Minibinder designs against an RHS repeat domain-containing protein

The binder covered a surface made mostly of β-strands on an RHS repeat domain-containing protein from Eubacteriales. Small aliphatic side chains, aromatic rings and a few charged groups lined this surface, and the binder lay across it with its second and third helices. All structures and binding outcomes here came from prediction, and none was measured.

Target sequence, possibly a single domain of the protein: MDPWGRVHQIETAEGGKENFTYDYTGHITSTTDANGGVITYRYNSQGKVCEIIDQEGNSETFRYDREGRRIFHEDRIGNQVRTTYNVDGNPVLERACDYLGENEVTRSWEYDDIGNVKKAVAGGFCYTYEYRPDGKLIKKLLYKISGA

Starting minibinder, 93 residues: SLSERDRRLISEIIEELEDIIDDLSDILEELENSDGNISEDDEEDIEFLRRAIEIREEFLEEVKRGSRPPYFYKFLFEEQSIEMKRIIREYRR

Co-folded model of the target and the binder:
Amino acid sequence: MDPWGRVHQIETAEGGKENFTYDYTGHITSTTDANGGVITYRYNSQGKVCEIIDQEGNSETFRYDREGRRIFHEDRIGNQVRTTYNVDGNPVLERACDYLGENEVTRSWEYDDIGNVKKAVAGGFCYTYEYRPDGKLIKKLLYKISGA
Amino acid sequence: SLSERDRRLISEIIEELEDIIDDLSDILEELENSDGNISEDDEEDIEFLRRAIEIREEFLEEVKRGSRPPYFYKFLFEEQSIEMKRIIREYRR
């Protein structure tokens, strides 16, 4: 325990010890397991995790817009997802690709005036939905987009 | 080449797709074997379920073939899984 009551070490059932470090704001900046494996966490100025570095030094990264919504993710082998949002804060397009920027695949959404999903597209398939004013789903369709 | 993490991911996708197909098939069977008259709304639901099952079976076979990178299947599966689980919940209410 540090002076602020944050846990710096726990003991596992097998008697091993796990350790934690923190930044000045109280966010965990590292964990060290009983075998000495270290995972590191980094945060942006919004206090959101922007990088995770695993025990082998491979990193996973995240980017956020001014509203704190995730707009980019890159996993440890370099696969990337980019997300675009509408003015209401709902995602409208995600584009995934590999570390070379190739093998792109997308998914997208459209919303009605009150924020219900009325159309979703992924993998060559399209879902459409219709709702009553109270939000109850009254119709659903699923079809394949030719040549997708 | 697939890492152990990638193989686990593909295995989890396969298992979850099989569960979804089973759930959809149970619902379809229940609708097709109802004792009452089949309404036009029931016929639309039966048609929707048959198509949803067919598409999930095709996707399952594609995942098992593994011709695309694992993230490709993860990306497509996540969206489709959310939609199917919501629909399954609606029918079992």

In the starting model, helix 3 ran from the target's Ala96 and Val105, past Arg107 and Trp109, to Tyr127, Tyr129 and Lys140. Helix 2 lay alongside, over the target's Phe125 and Leu142. A script chose the replacements and applied them to the best design so far, called the parent.

Design 1. With tyrosine 71 changed to phenylalanine in helix 3, predicted binding went up. The tyrosine had rested against the target's Asn79, Ala96, Cys97 and Asp98 and hydrogen-bonded to the backbone of Asp98 and Asn103. Phenylalanine gave up those bonds and the Cys97 contact but reached the target's Val81, while the binder's neighbouring Phe72 settled against Cys97, Asp98 and Asn103. A hydroxyl pays a price for leaving water, so the new packing of the two rings may have been worth more than the lost bonds. This design became the parent.

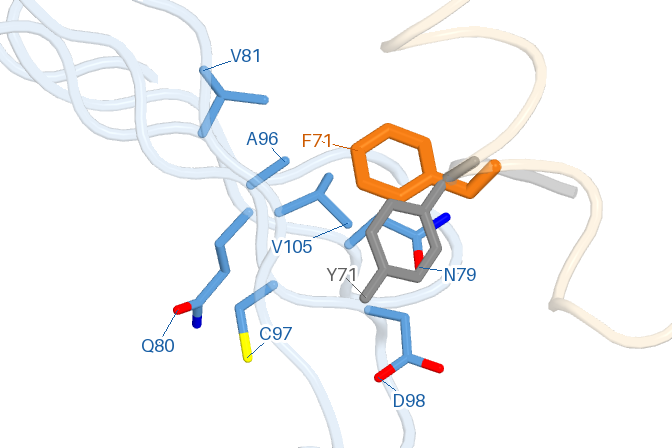
Tyrosine 71 to phenylalanine, with the old side chain in gray, the new one in orange and target residues in blue, including Asn79, Val81, Ala96 and Asp98. Throughout, dashed lines are the polar contacts of just the one model drawn; the discussion ignores those that don't recur across predictions.

Design 2. Isoleucine 87 to arginine, in helix 3, was assessed, and the binder was predicted to underperform the parent. Isoleucine had packed against the target's Lys140, whereas arginine put a positive charge beside that lysine. The binder's Tyr91 also lost its packing with Lys140, as did its Phe48 with target Leu141 and its Glu83 with target Tyr129. Charge repulsion and looser packing probably outweighed the contacts gained by the binder's Phe71 and Phe72. The parent was kept.

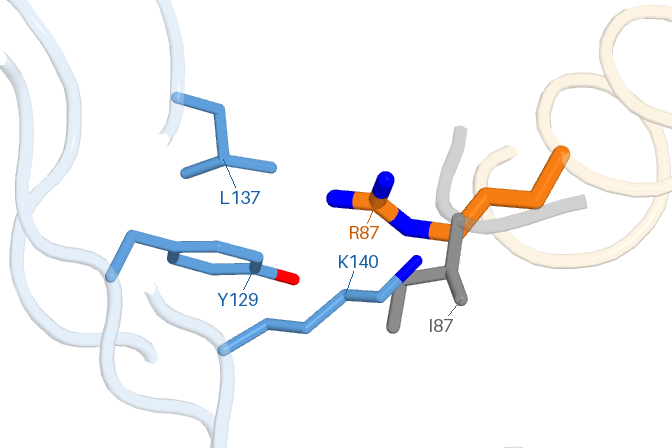
Isoleucine 87 to arginine, shown with the target's Tyr129, Leu137 and Lys140.

Design 3. In terms of computed binding, phenylalanine 75 to tryptophan was a large step backward from the parent. This helix 3 phenylalanine lay across the target's Val81, Glu94, Ala96, Val105, Thr106 and Arg107, and its backbone hydrogen-bonded to Arg107. Tryptophan kept all of this except the contact with Val81. The larger indole may have fitted the site poorly, but so small a change in contacts did not explain the size of the loss. Phe75 was retained.

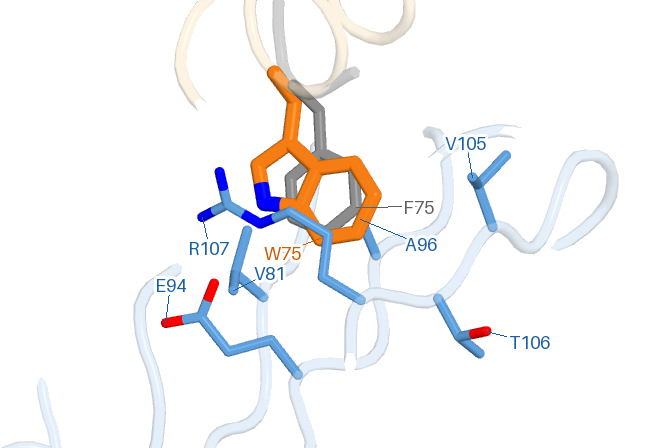
Phenylalanine 75 to tryptophan, among the target's Val81, Glu94, Ala96, Val105 and Arg107.

Design 4. Introducing glutamine 80 to isoleucine and glutamate 83 to glutamine, both in helix 3, raised predicted binding to the target. Position 80 only grazed the target, near Phe125 and Tyr127 before and near Ala122 and Tyr127 afterwards. At position 83, glutamine preserved the glutamate's hydrogen bond and packing with the target's Tyr129 and added contacts with Ala120 and Tyr127. A neutral amide is easier to bury than a carboxylate, and isoleucine made the surroundings less polar, so either replacement could have helped. Both were carried forward into the new parent.

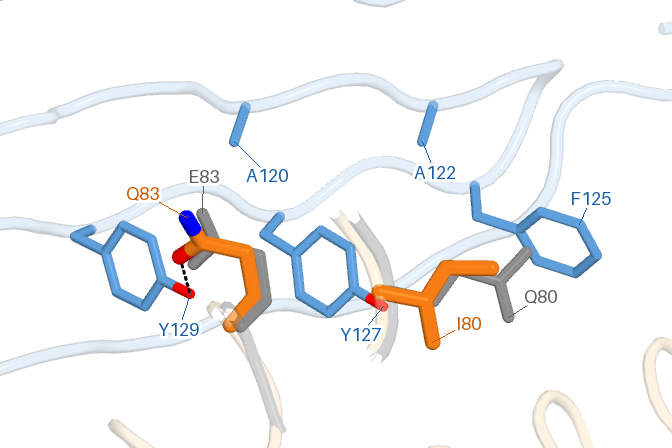
Glutamine 80 to isoleucine and glutamate 83 to glutamine, with the target's Ala120, Ala122, Phe125, Tyr127 and Tyr129.

Design 5. When methionine 84 was changed to glutamate in helix 3, modelled binding went up. Methionine had simply leaned on the target's Tyr127. Glutamate held that contact and added a hydrogen bond to the same tyrosine, and the binder's Ile87 came to rest against it as well. Tyrosine offers a hydroxyl as well as a ring, and the gain plausibly came from a side chain able to use both. This design became the parent.

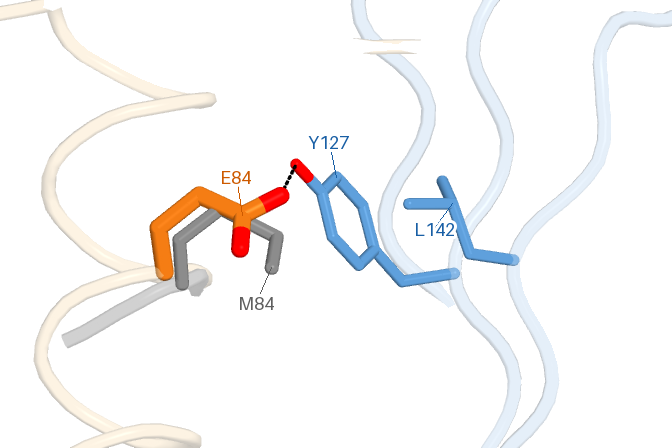
Methionine 84 to glutamate, beside the target's Tyr127 and Leu142.

Design 6. Glutamate 62 to methionine was assessed, and the binder performed much like the parent in the prediction. The glutamate, in helix 2, had no lasting contact with the target. Methionine reached the target's Phe125, and the binder's Ile80 packed against target Ala122. Although methionine generally pairs well with aromatic rings, the added contacts brought no clear benefit, and the replacement was not adopted.

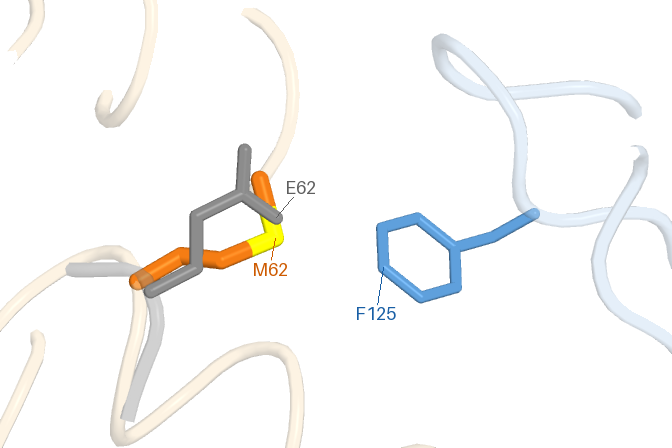
Glutamate 62 to methionine, with the target's Phe125.

Design 7. For predicted binding, glutamate 44 to glutamine together with arginine 86 to phenylalanine was neither a gain nor a loss relative to the parent. Position 44, in helix 2, did not engage the target steadily in either form. In helix 3, Arg86 had lain against the target's Tyr129 and Tyr131 and hydrogen-bonded to the latter. Phenylalanine stayed on Tyr129 but exchanged Tyr131 for Leu137, so new hydrophobic packing may have offset the lost bond. Neither replacement was kept.

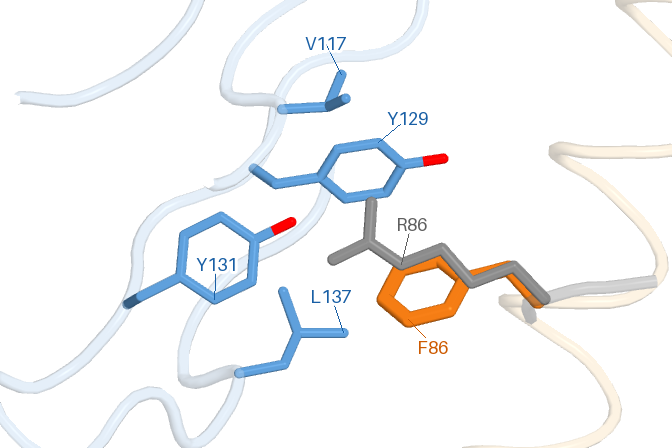
Arginine 86 to phenylalanine, with the target's Val117, Tyr129, Tyr131 and Leu137.

Design 8. Introducing arginine 86 to phenylalanine alone left computed binding about where it was. The ring again met the target's Tyr129 and Leu137 and let go of Tyr131, and this time the binder's Ile87 also touched Tyr129. With position 44 unchanged, the result supported the idea of an even trade between polar and hydrophobic contacts at position 86. The parent stayed as it was.

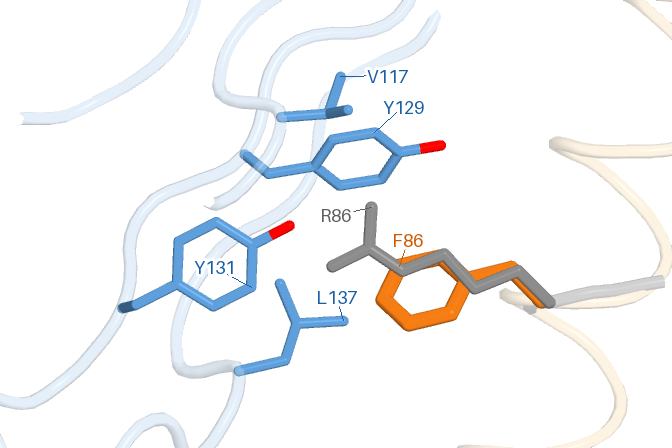
Arginine 86 to phenylalanine, near the target's Tyr129, Tyr131 and Leu137.

Design 9. With phenylalanine 72 changed to leucine in helix 3, predicted binding stayed put. The ring had spread over the target's Ala96, Cys97, Asp98, Asn103, Glu104 and Val105. Leucine no longer reached Asp98 or Glu104, and the binder's Phe71 slipped off target Ala96. A smaller hydrophobic side chain apparently sufficed, perhaps because it still covered the nonpolar part of the patch. Phe72 remained in the parent.

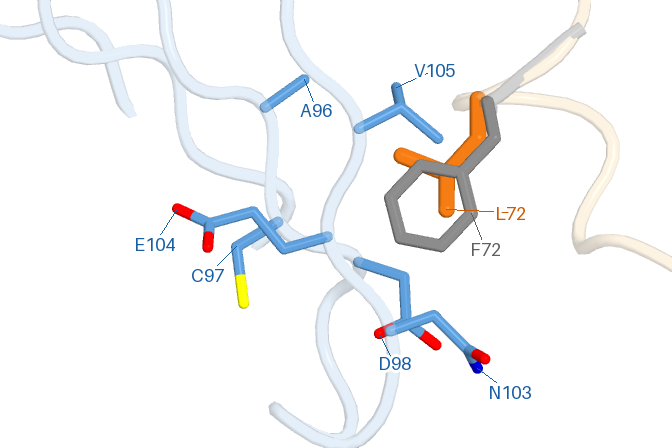
Phenylalanine 72 to leucine, among the target's Ala96, Cys97, Asp98, Asn103, Glu104 and Val105.

Design 10. Glutamate 84 to isoleucine was assessed, and the modelled binder underperformed the parent. Isoleucine still touched the target's Tyr127 but could not hydrogen-bond to it, and the binder's Ile87 lost its contact with that ring. This undid both features gained in design 5. Since methionine and isoleucine each fared worse than glutamate, the position seemed to reward a polar partner for the tyrosine over packing alone. Glu84 was retained.

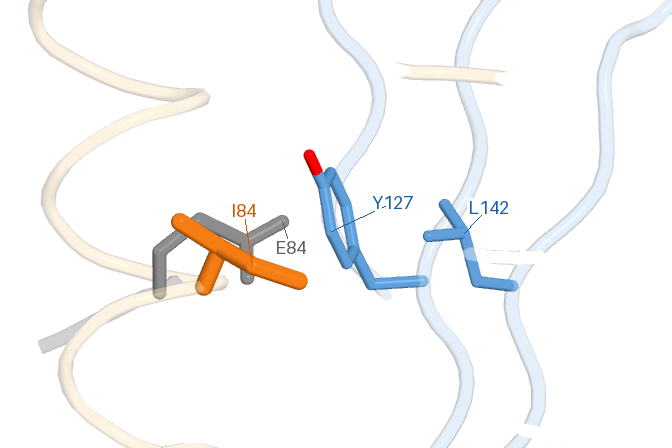
Glutamate 84 to isoleucine, beside the target's Tyr127 and Leu142.

Design 11. In terms of expected binding, glutamate 44 to glutamine on its own was neither an advance nor a setback. Neither side chain made a persistent contact with the target, so removing the charge from this spot on helix 2 probably had little to act on. The result agreed with designs 7 and 8, and the parent was unchanged.

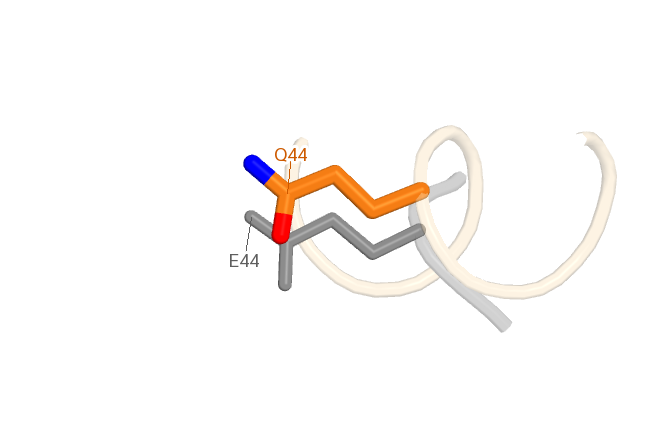
Glutamate 44 to glutamine, with no target residue near enough to be drawn.

Design 12. Introducing phenylalanine 75 to isoleucine lowered predicted binding to the target. Isoleucine held on to the target's Ala96, Val105 and Arg107 but lost Val81, Glu94 and Thr106, along with the hydrogen bond from its own backbone to Arg107. The binder's Phe72 also drew away from target Cys97, Asp98 and Asn103. New contacts did not make up for this, although the binder's Pro69 met Asn103 and its Glu79 formed a salt bridge with Arg107. The shorter, β-branched side chain probably covered too little of the site and altered how the helix sat. The replacement was dropped.

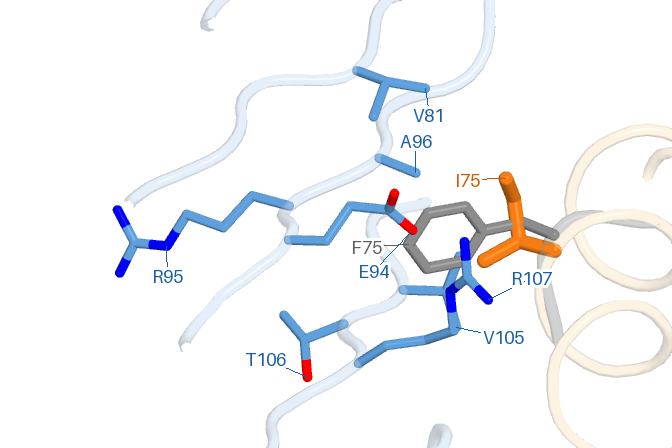
Phenylalanine 75 to isoleucine, among the target's Val81, Glu94, Ala96, Val105, Thr106 and Arg107.

Design 13. With arginine 56 changed to leucine in helix 2 and glutamine 83 to valine in helix 3, computed binding went down sharply. Leucine lost the arginine's hydrogen bond to the target's Tyr127 and found no stable contact in its place. Valine touched only Tyr127, giving up the target's Ala120 and both the packing and the hydrogen bond with Tyr129. The binder's Arg86 also parted from target Tyr131, and its Ile87 from Tyr127. Losing polar partners along this group of tyrosines was a likely cause, though the effect could not be assigned to either replacement alone. Both were discarded.

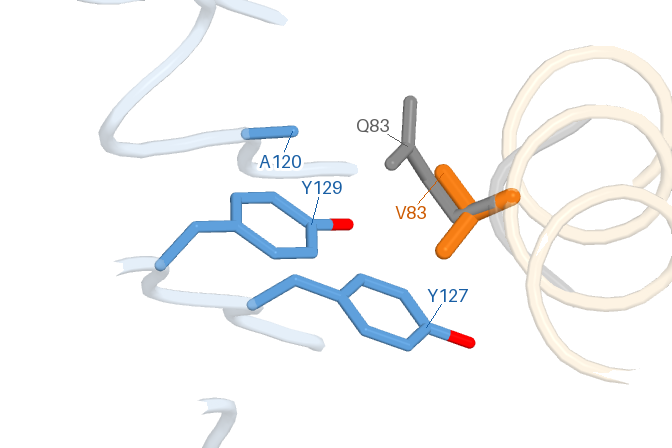
Glutamine 83 to valine, with the target's Ala120, Tyr127 and Tyr129.

Design 14. Arginine 56 to glutamate was assessed with glutamate 78 to leucine, and the binder was predicted to perform like the parent. Despite its reversed charge, position 56 still hydrogen-bonded to the target's Tyr127. In helix 3, Leu78 lost the salt bridge to the target's Arg107 and only brushed it, while the binder's Glu79 packed against that arginine. The binder's Arg93 also came near the like-charged target Lys136. Unless opposing effects cancelled, the salt bridge was dispensable and the sign of the charge at position 56 mattered little. The parent was kept.

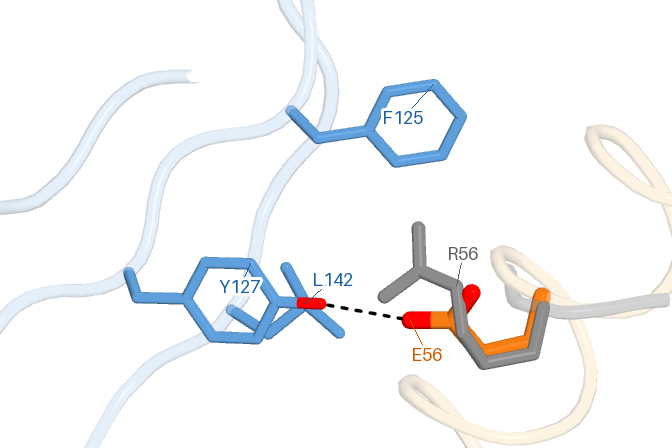
Arginine 56 to glutamate, with the target's Phe125, Tyr127 and Leu142.

Design 15. In terms of modelled binding, arginine 56 to glutamate combined with phenylalanine 75 to arginine was neither a gain nor a loss. Glu56 again bonded to the target's Tyr127. Arg75 kept the packing with target Ala96 and Val105 and the backbone hydrogen bond to Arg107, and it formed a salt bridge with Glu94. Against that, it lost the ring's other packing and sat near the positive charge of Arg107. Elsewhere, the binder's Arg68 and Pro69 engaged target Asn103 and its Ile87 met Tyr129, while its Phe72 left Cys97 and Asp98. The salt bridge and other new contacts may have compensated for the missing ring, but Arg75 was never tested alone. Neither replacement was carried forward.

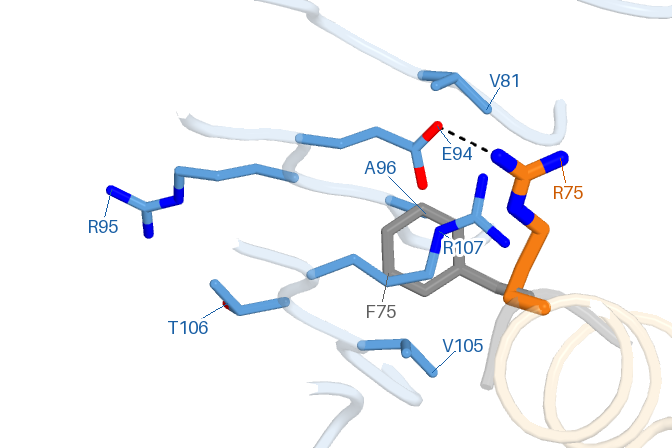
Phenylalanine 75 to arginine, among the target's Val81, Glu94, Ala96, Val105 and Arg107.

The best design overall was design 5, which carried tyrosine 71 to phenylalanine, glutamine 80 to isoleucine, glutamate 83 to glutamine and methionine 84 to glutamate. It was predicted to bind far better than the starting minibinder, and its interface was modelled with confidence.

Final sequence: SLSERDRRLISEIIEELEDIIDDLSDILEELENSDGNISEDDEEDIEFLRRAIEIREEFLEEVKRGSRPPFFYKFLFEEISIQEKRIIREYRR

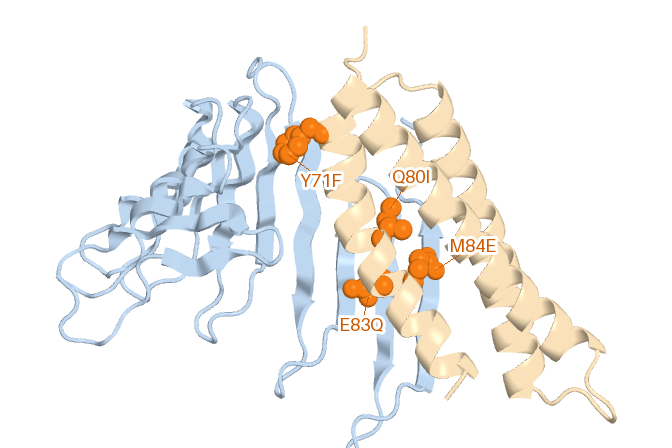
The whole final complex, with the target in pale blue, the binder in pale orange and the side chains that differ from the start as orange spheres.

Against this target, the predictions favored hydrophobic side chains at the start of helix 3, over the target's Val81, Ala96 and Val105. Phenylalanine was preferred to tyrosine at binder position 71, and either phenylalanine or leucine served at 72. At 75, phenylalanine was matched only by arginine, in a design with a second replacement. Around the target's Tyr127 and Tyr129, they favored side chains able to hydrogen-bond: glutamate at 84, glutamine at 83 (introduced together with isoleucine at 80), and arginine or glutamate at 56. The modelled interface also rested on binder residues that were never varied, including Phe48 and Ile55 on target Leu142, Glu79 on Trp109, and Asp45 and Tyr91 on Lys140.

The replacements tried at binder positions 44, 62, 78 and 86 made little computed difference. The predictions argued against tryptophan or isoleucine at 75, a positive charge at 87 beside the target's Lys140, and purely nonpolar side chains at 84 or at 56 and 83 together.